# Designing an antibody Fv against a pentapeptide repeat protein

The target is a pentapeptide repeat-containing protein from Nostocales, possibly just one domain of it.

Target sequence: MRGADLRGSDLRGATLGQSCLEGADLSDADLRGAFLEEIFGNMDLTDANLMGAQVGIRDLRDAILCNTVMPDGSIRNDHC

Starting Fv, with heavy (HC) and light (LC) chains each numbered sequentially: VH: QVQLQQSGAELVRPGTSVKISCKASGYDDDFPLIGWVKQRPGHGLEWIGDIYAGNGRTNYNEKFKGKATLTADTSSSTAYMQLSSLTSEDSAVYFCATVGDGNTYWGQGTTLTVSS VL: DIQMTQSSSSFSVSLGDRTTITCKASEDIDDAVAWFQQKPGNAPRLLISGASKLETGVPSRFSGSGSGKDYTLSITSLQTEDVATYYCQQYYDRIKTFGGGTKLEIK

Predicted starting complex, target first:
């Protein structure tokens, strides 16, 4: 699902693989508790909520982070 | 404010199993992700793993696979950790923890003593 | 796994002094570091996240700094209630790890 439009999606606890999220628009998505299996590319996490996601910061290093709630609850604004 | 209440101290024999509970309250959304930490006397903190209660998805430190099993019951807002095939090396204080409202919250700890 | 090393396991400090505690990661962890305080009989308490973000309710005499692999927790004007063991933790990787802890004692 490369380039998928997942804006505002409820993905809480979802298991997400690279092939599902390459270039995906996940802006405003709820990703709390989500599990990321692989390193992901250029996904857009603007306004996304990853609080408690089962993911390391390393796995998000190529994503767009703007007003993004990180797994530890902190907010990243790398791209805004 | 999120609160985590753990079950009481356990004194058990080697070779048995034990199940420690962590009841969450005060959260605004779905039952939060619950992590578990081990602390032996004179040793530091070791992260065991975490569980998302909504679907039971777990993430384990490889060192604890086969030793710890994490489960959760959303209807009671309670996470569980079962420790199996207990030895004296499992004697420790075990904590549950979660992130909520931009802060990290910890349970009070559960002391496990494995006595031969 | 990413190793977190706190080179000092304990040291003695005087009240009112400035104290620093260091933590070294086995690889660059992009400021994904938390610092915890733990007093005997209690759960750990989060002090600092993101290497330098002071958590709500934590006294301003605590601060964090560092980058790459090398991180520091600083305590200025040490108080009696600051006597505790301090742990760093990396959350850069999905598999989290703690440093071995640094115990502060009163001279």

Every structure here is modelled, so each effect on binding is a prediction, not a measurement.

## Contacts around target Arg58 and Gln54

In the model, does LC D93E tighten or loosen the complex? LC Asp93, in CDR3, lies against target Arg58 and forms a salt bridge with it.

Result: It loosens the modelled complex, and the starting design remains the parent sequence. No reliable pose emerges, so the contacts cannot explain why a longer side chain of the same charge does worse.

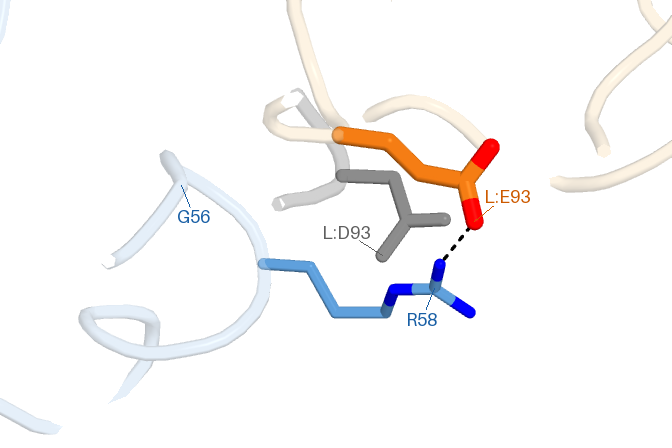
LC D93E near target Gly56 and Arg58, with the old side chain gray, the new one orange and target residues blue. Throughout, dashed lines are the polar contacts of just the one model drawn; a bond that most other predictions lack is treated as absent in the text.

What does HC D50F/LC D30L do to the predicted strength of the complex? HC Asp50, in CDR2, hydrogen-bonds to target Gln54, while LC Asp30, in CDR1, forms a salt bridge with target Arg76.

Result: It weakens it, leaving the pose uncertain. Hydrophobic side chains cannot supply these polar interactions, though either substitution could be responsible.

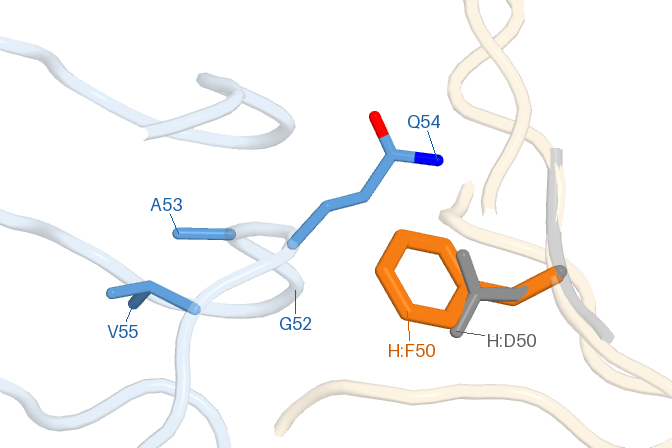
HC D50F laid onto the parent's pose, with target Gly52, Ala53, Gln54 and Val55.

Should we expect HC L33A/LC Y91K to bind better or worse than the parent sequence? HC Leu33, in CDR1, rests against target Gly52 and Gln54. LC Tyr91, in CDR3, contacts target Ile57 and Asp72 and hydrogen-bonds to the latter.

Result: Worse; predicted binding drops, with no dependable pose. Lost packing surface at either position is a plausible cause.

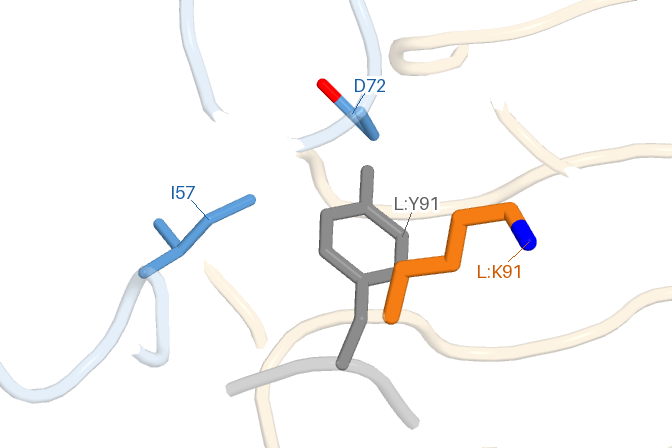
LC Y91K beside target Ile57 and Asp72.

What does HC R57I do to computed affinity? HC Arg57, in CDR2, lies against target Phe35 and hydrogen-bonds through its backbone to target Gln54.

Result: It lowers it. The model cannot place this design confidently, but isoleucine may lack the reach and polar tip needed here.

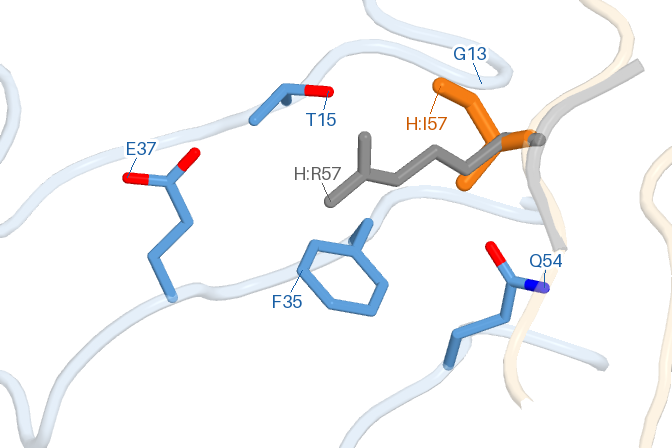
HC R57I laid onto the parent's pose, with target Gly13, Thr15, Phe35, Glu37 and Gln54.

## The LC CDR3 aromatics and the HC loops

Is the interaction likely to be reinforced by HC F31Y/LC Y91W? HC Phe31, in CDR1, has no consistent target contact. LC Tyr91 sits against target Ile57 and Asp72, hydrogen-bonding to Asp72.

Result: Yes, it is predicted to be reinforced, and this becomes the parent sequence. LC Trp91 keeps the tyrosine's contacts and also reaches target Met70, while HC Tyr31 still makes no lasting contact. Nearby, LC Asp30 gains a backbone hydrogen bond to target Arg76 but approaches the like-charged Asp78, and LC Asp93 loses its packing against target Arg58. The larger ring may cover this patch better, although neither substitution is tested alone.

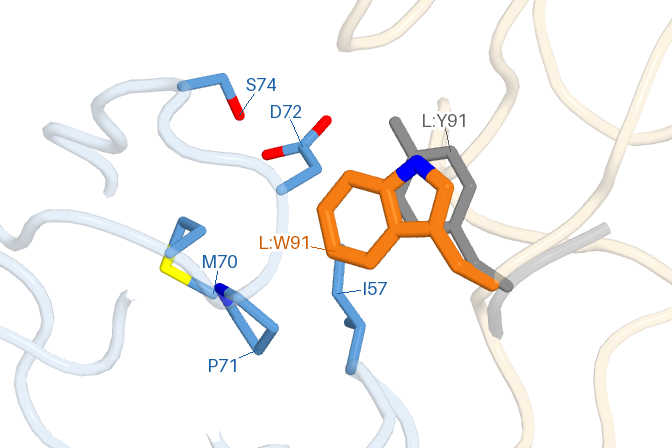
LC Y91W among target Ile57, Met70, Pro71, Asp72 and Ser74.

Does HC G102V/LC Y92D tighten or loosen the modelled complex? HC Gly102, in CDR3, only grazes target Met51. LC Tyr92 nestles against target Ile57 and Arg58, with backbone-to-backbone hydrogen bonding to them.

Result: It loosens it greatly in the model, and no trustworthy pose remains. Aspartate gives up the aromatic surface, and valine could crowd or strain a loop built around glycine; their effects cannot be separated.

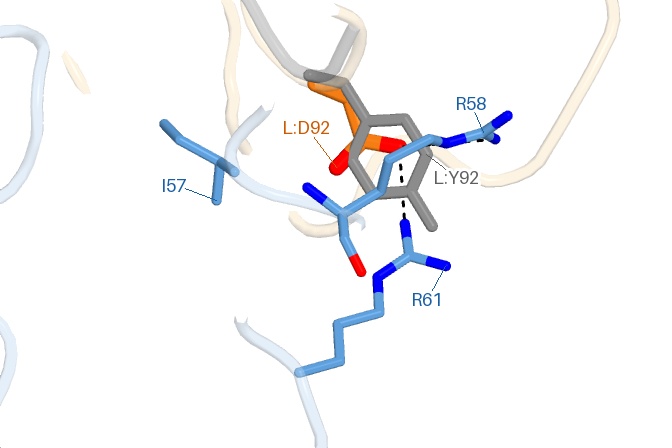
LC Y92D with target Ile57, Arg58 and Arg61.

How does HC D29Y affect the computed strength of the complex? HC Asp29, in CDR1, forms a salt bridge with target Arg32.

Result: It weakens it. HC Tyr29 lies against Arg32 but cannot pair with its charge. HC Arg57 also loses a hydrogen bond to the target Gly13 backbone. LC Trp91 picks up target Pro71 and LC Asp93 settles against target Arg58 again, but this packing apparently does not compensate.

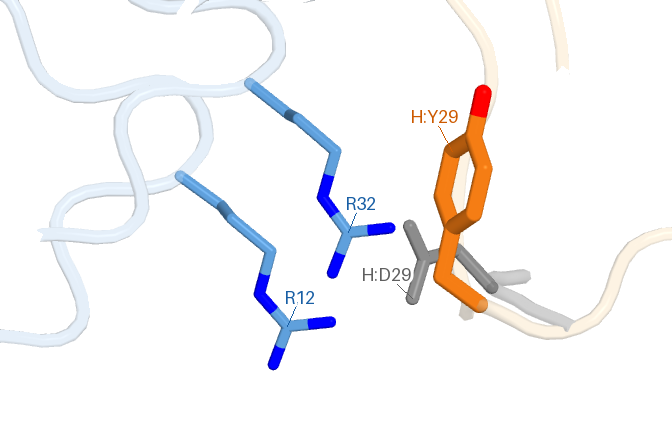
HC D29Y near target Arg12 and Arg32.

## The LC framework and the neighboring CDRs

Would an LC S49D design be expected to bind better or worse than the parent sequence? LC Ser49, a framework residue, only brushes target Asp72 and Ser74.

Result: Worse; predicted binding falls. The Fv adopts a different pose, in which LC Asp49 contacts target Arg61 through a salt bridge. Repulsion from target Asp72 may disfavor the original arrangement.

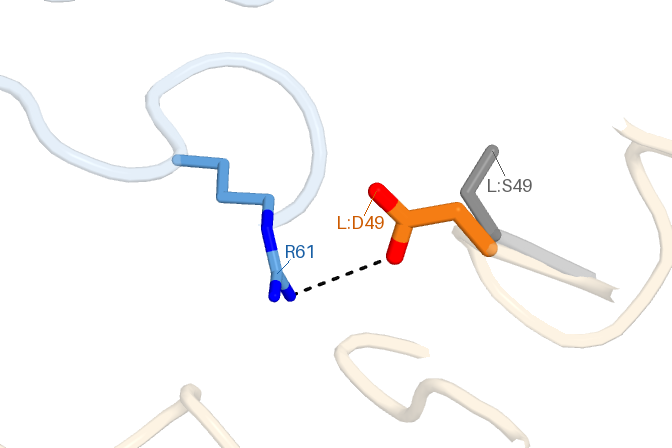
LC S49D and target Arg61, with the old binder laid onto the new pose.

What happens to predicted affinity with HC R57I/LC D93S? In the current parent sequence, HC Arg57 contacts target Phe35 and hydrogen-bonds to Thr15, Gln54 and the backbones of Gly13 and Gly33. LC Asp93 pairs with target Arg58.

Result: It goes down. HC Ile57 retains only the Phe35 contact and its backbone hydrogen bond to Gln54. LC Ser93 merely skims target Gly56 and Arg58, and HC Asp50 loses its hydrogen bond to Gln54. The missing polar interactions probably matter, though the cost cannot be divided between the substitutions.

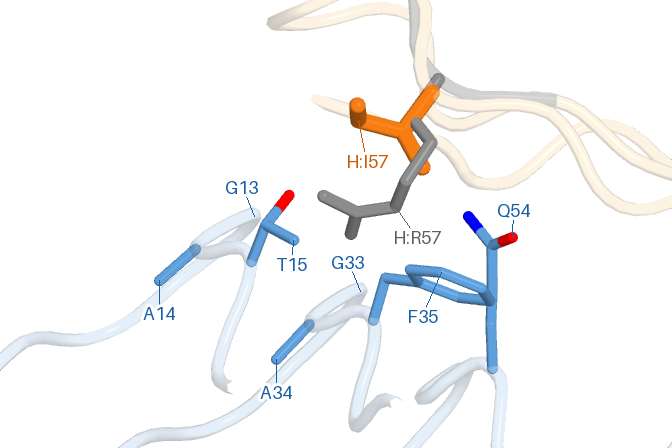
HC R57I with target Gly13, Thr15, Gly33, Phe35 and Gln54.

Is HC L33V likely to reinforce the interaction? HC Leu33 sits against target Gly52 and Gln54.

Result: Yes, the model favors it, and it joins the parent sequence. HC Val33 keeps only the Gln54 contact, but other residues move in: HC Asn59 against target Phe35, LC Lys53 against Ser74 and LC Trp91 against Pro71. A slightly smaller side chain may let the whole Fv seat more closely. Alanine, tried only alongside LC Y91K, leaves open whether further trimming would help.

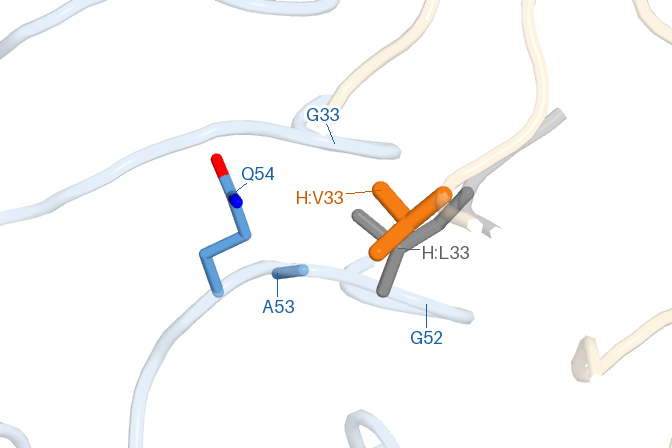
HC L33V beside target Gly33, Gly52, Ala53 and Gln54.

On this parent sequence, does LC D93E tighten or loosen the modelled complex? LC Asp93 still forms its salt bridge with target Arg58.

Result: Neither; the prediction is about the same, and aspartate stays. LC Glu93 preserves the bridge and adds packing against Arg58, while LC Trp91 gains a backbone hydrogen bond with target Ile57. The same substitution hurt the starting design, so tolerance of glutamate seems to depend on the surrounding interface.

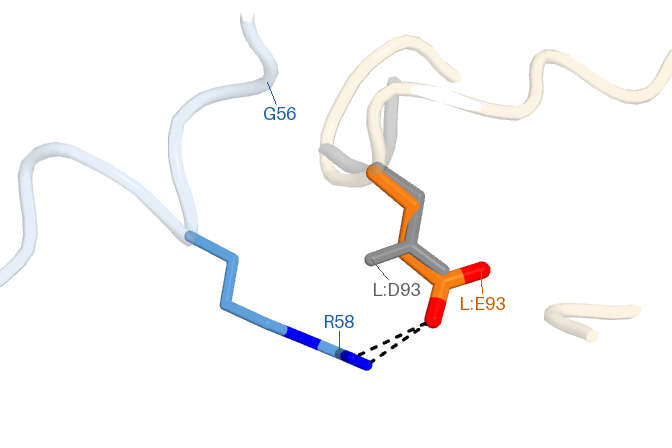
LC D93E beside target Gly56 and Arg58.

What does LC S49K do to the predicted strength of the complex? LC Ser49 makes only glancing contact with target Asp72 and Ser74.

Result: It strengthens it, and the substitution is carried forward. LC Lys49 reaches target Ser74, taking over that contact from LC Lys53. No salt bridge appears, but a positive charge near target Asp72 may help, which would fit the poorer showing of aspartate here.

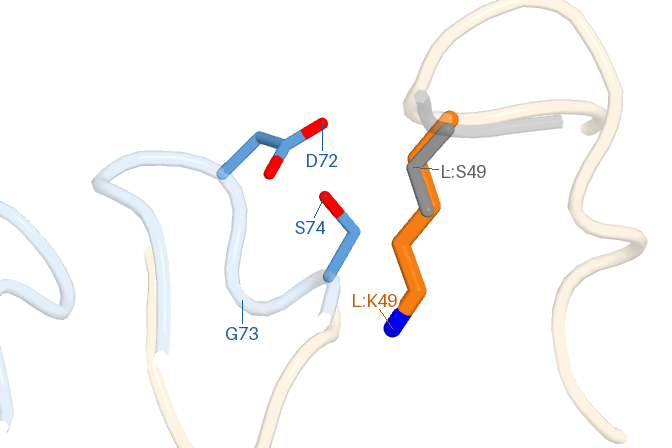
LC S49K next to target Asp72, Gly73 and Ser74.

## Contacts at target Arg76, Phe35 and Met51

Is LC D30P predicted to bind better or worse than the parent sequence? LC Asp30 touches target Ile57, holds Arg76 by a salt bridge and a backbone hydrogen bond, and sits near the like-charged Asp78.

Result: Worse; modelled binding drops. LC Pro30 keeps only the backbone hydrogen bond. Relief from Asp78 seems not to repay the lost salt bridge and packing, and proline may also constrain the loop.

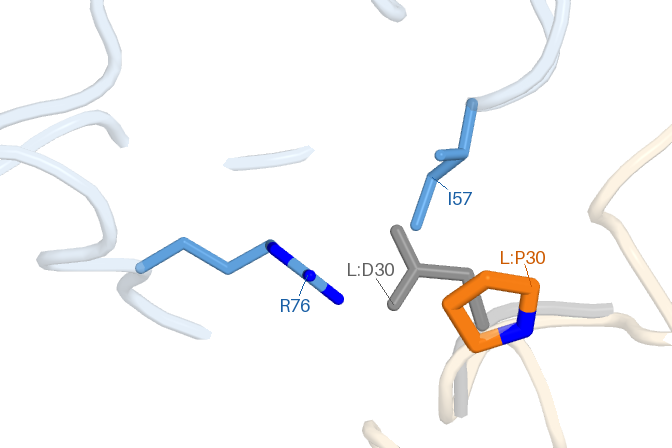
LC D30P with target Ile57 and Arg76.

How does computed affinity respond to HC R57W? HC Arg57 now forms a salt bridge with target Glu37, besides contacting Phe35 and hydrogen-bonding through its backbone to Gln54.

Result: It falls sharply. HC Trp57 keeps only the Phe35 contact. HC Val33 also leaves target Gln54, HC Asn59 leaves Phe35, and HC Asp29 loses a backbone hydrogen bond to Arg12. As with isoleucine, packing seems unable to replace arginine's polar interactions, and the bulky ring may push its neighbors away.

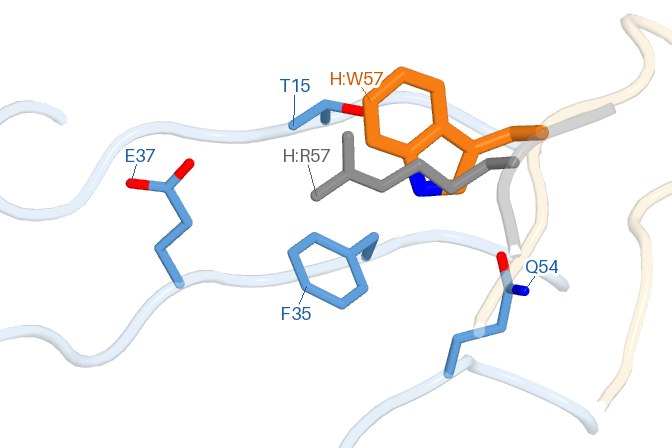
HC R57W among target Thr15, Phe35, Glu37 and Gln54.

Is the modelled interaction reinforced by HC V99I? HC Val99, in CDR3, rests against target Met51 and Asp72.

Result: No, it is likely left about as it is, and valine stays. HC Ile99 touches the same residues. LC Lys49 gains contact with target Asp72, while HC Asp29 loses its backbone hydrogen bond to Arg12. The extra carbon appears to add little.

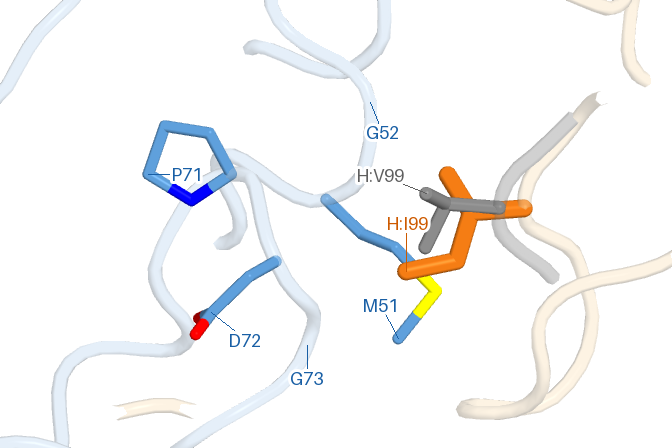
HC V99I with target Met51, Gly52, Pro71, Asp72 and Gly73.

## The whole interface

The best design carries HC F31Y/L33V and LC S49K/Y91W. It is predicted to bind far better than the starting Fv, with moderate confidence in the modelled interface.

Final sequence: VH: QVQLQQSGAELVRPGTSVKISCKASGYDDDYPVIGWVKQRPGHGLEWIGDIYAGNGRTNYNEKFKGKATLTADTSSSTAYMQLSSLTSEDSAVYFCATVGDGNTYWGQGTTLTVSS VL: DIQMTQSSSSFSVSLGDRTTITCKASEDIDDAVAWFQQKPGNAPRLLIKGASKLETGVPSRFSGSGSGKDYTLSITSLQTEDVATYYCQQWYDRIKTFGGGTKLEIK

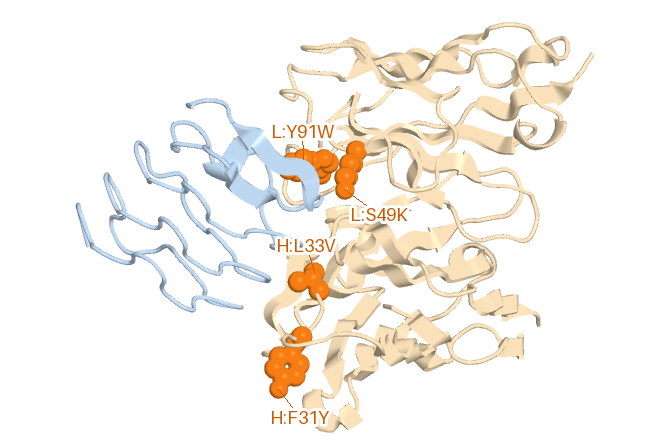
The final complex, with the target pale blue, the Fv pale orange and side chains that differ from the start as orange spheres.

The predictions favor aromatic LC CDR3 residues: Trp91 across target Ile57, Met70, Pro71 and Asp72, and Tyr92 against Ile57 and Arg58, though both were changed only in combinations. They favor compact hydrophobic side chains at HC 33, by target Gln54, and HC 99, by Met51. HC Asp50 and LC Arg94 also engage Gln54, the latter untested.

Around these, the models favor complementary charges: HC Asp29 for target Arg32, LC Asp30 for Arg76 and an acid at LC 93 for Arg58. HC 57 suits arginine, which lies along target Phe35 while reaching polar partners, and LC 49 suits lysine, beside Asp72 and Ser74. The predictions argue against an acid at LC 49, isoleucine or tryptophan at HC 57, and trading these salt bridges for packing alone.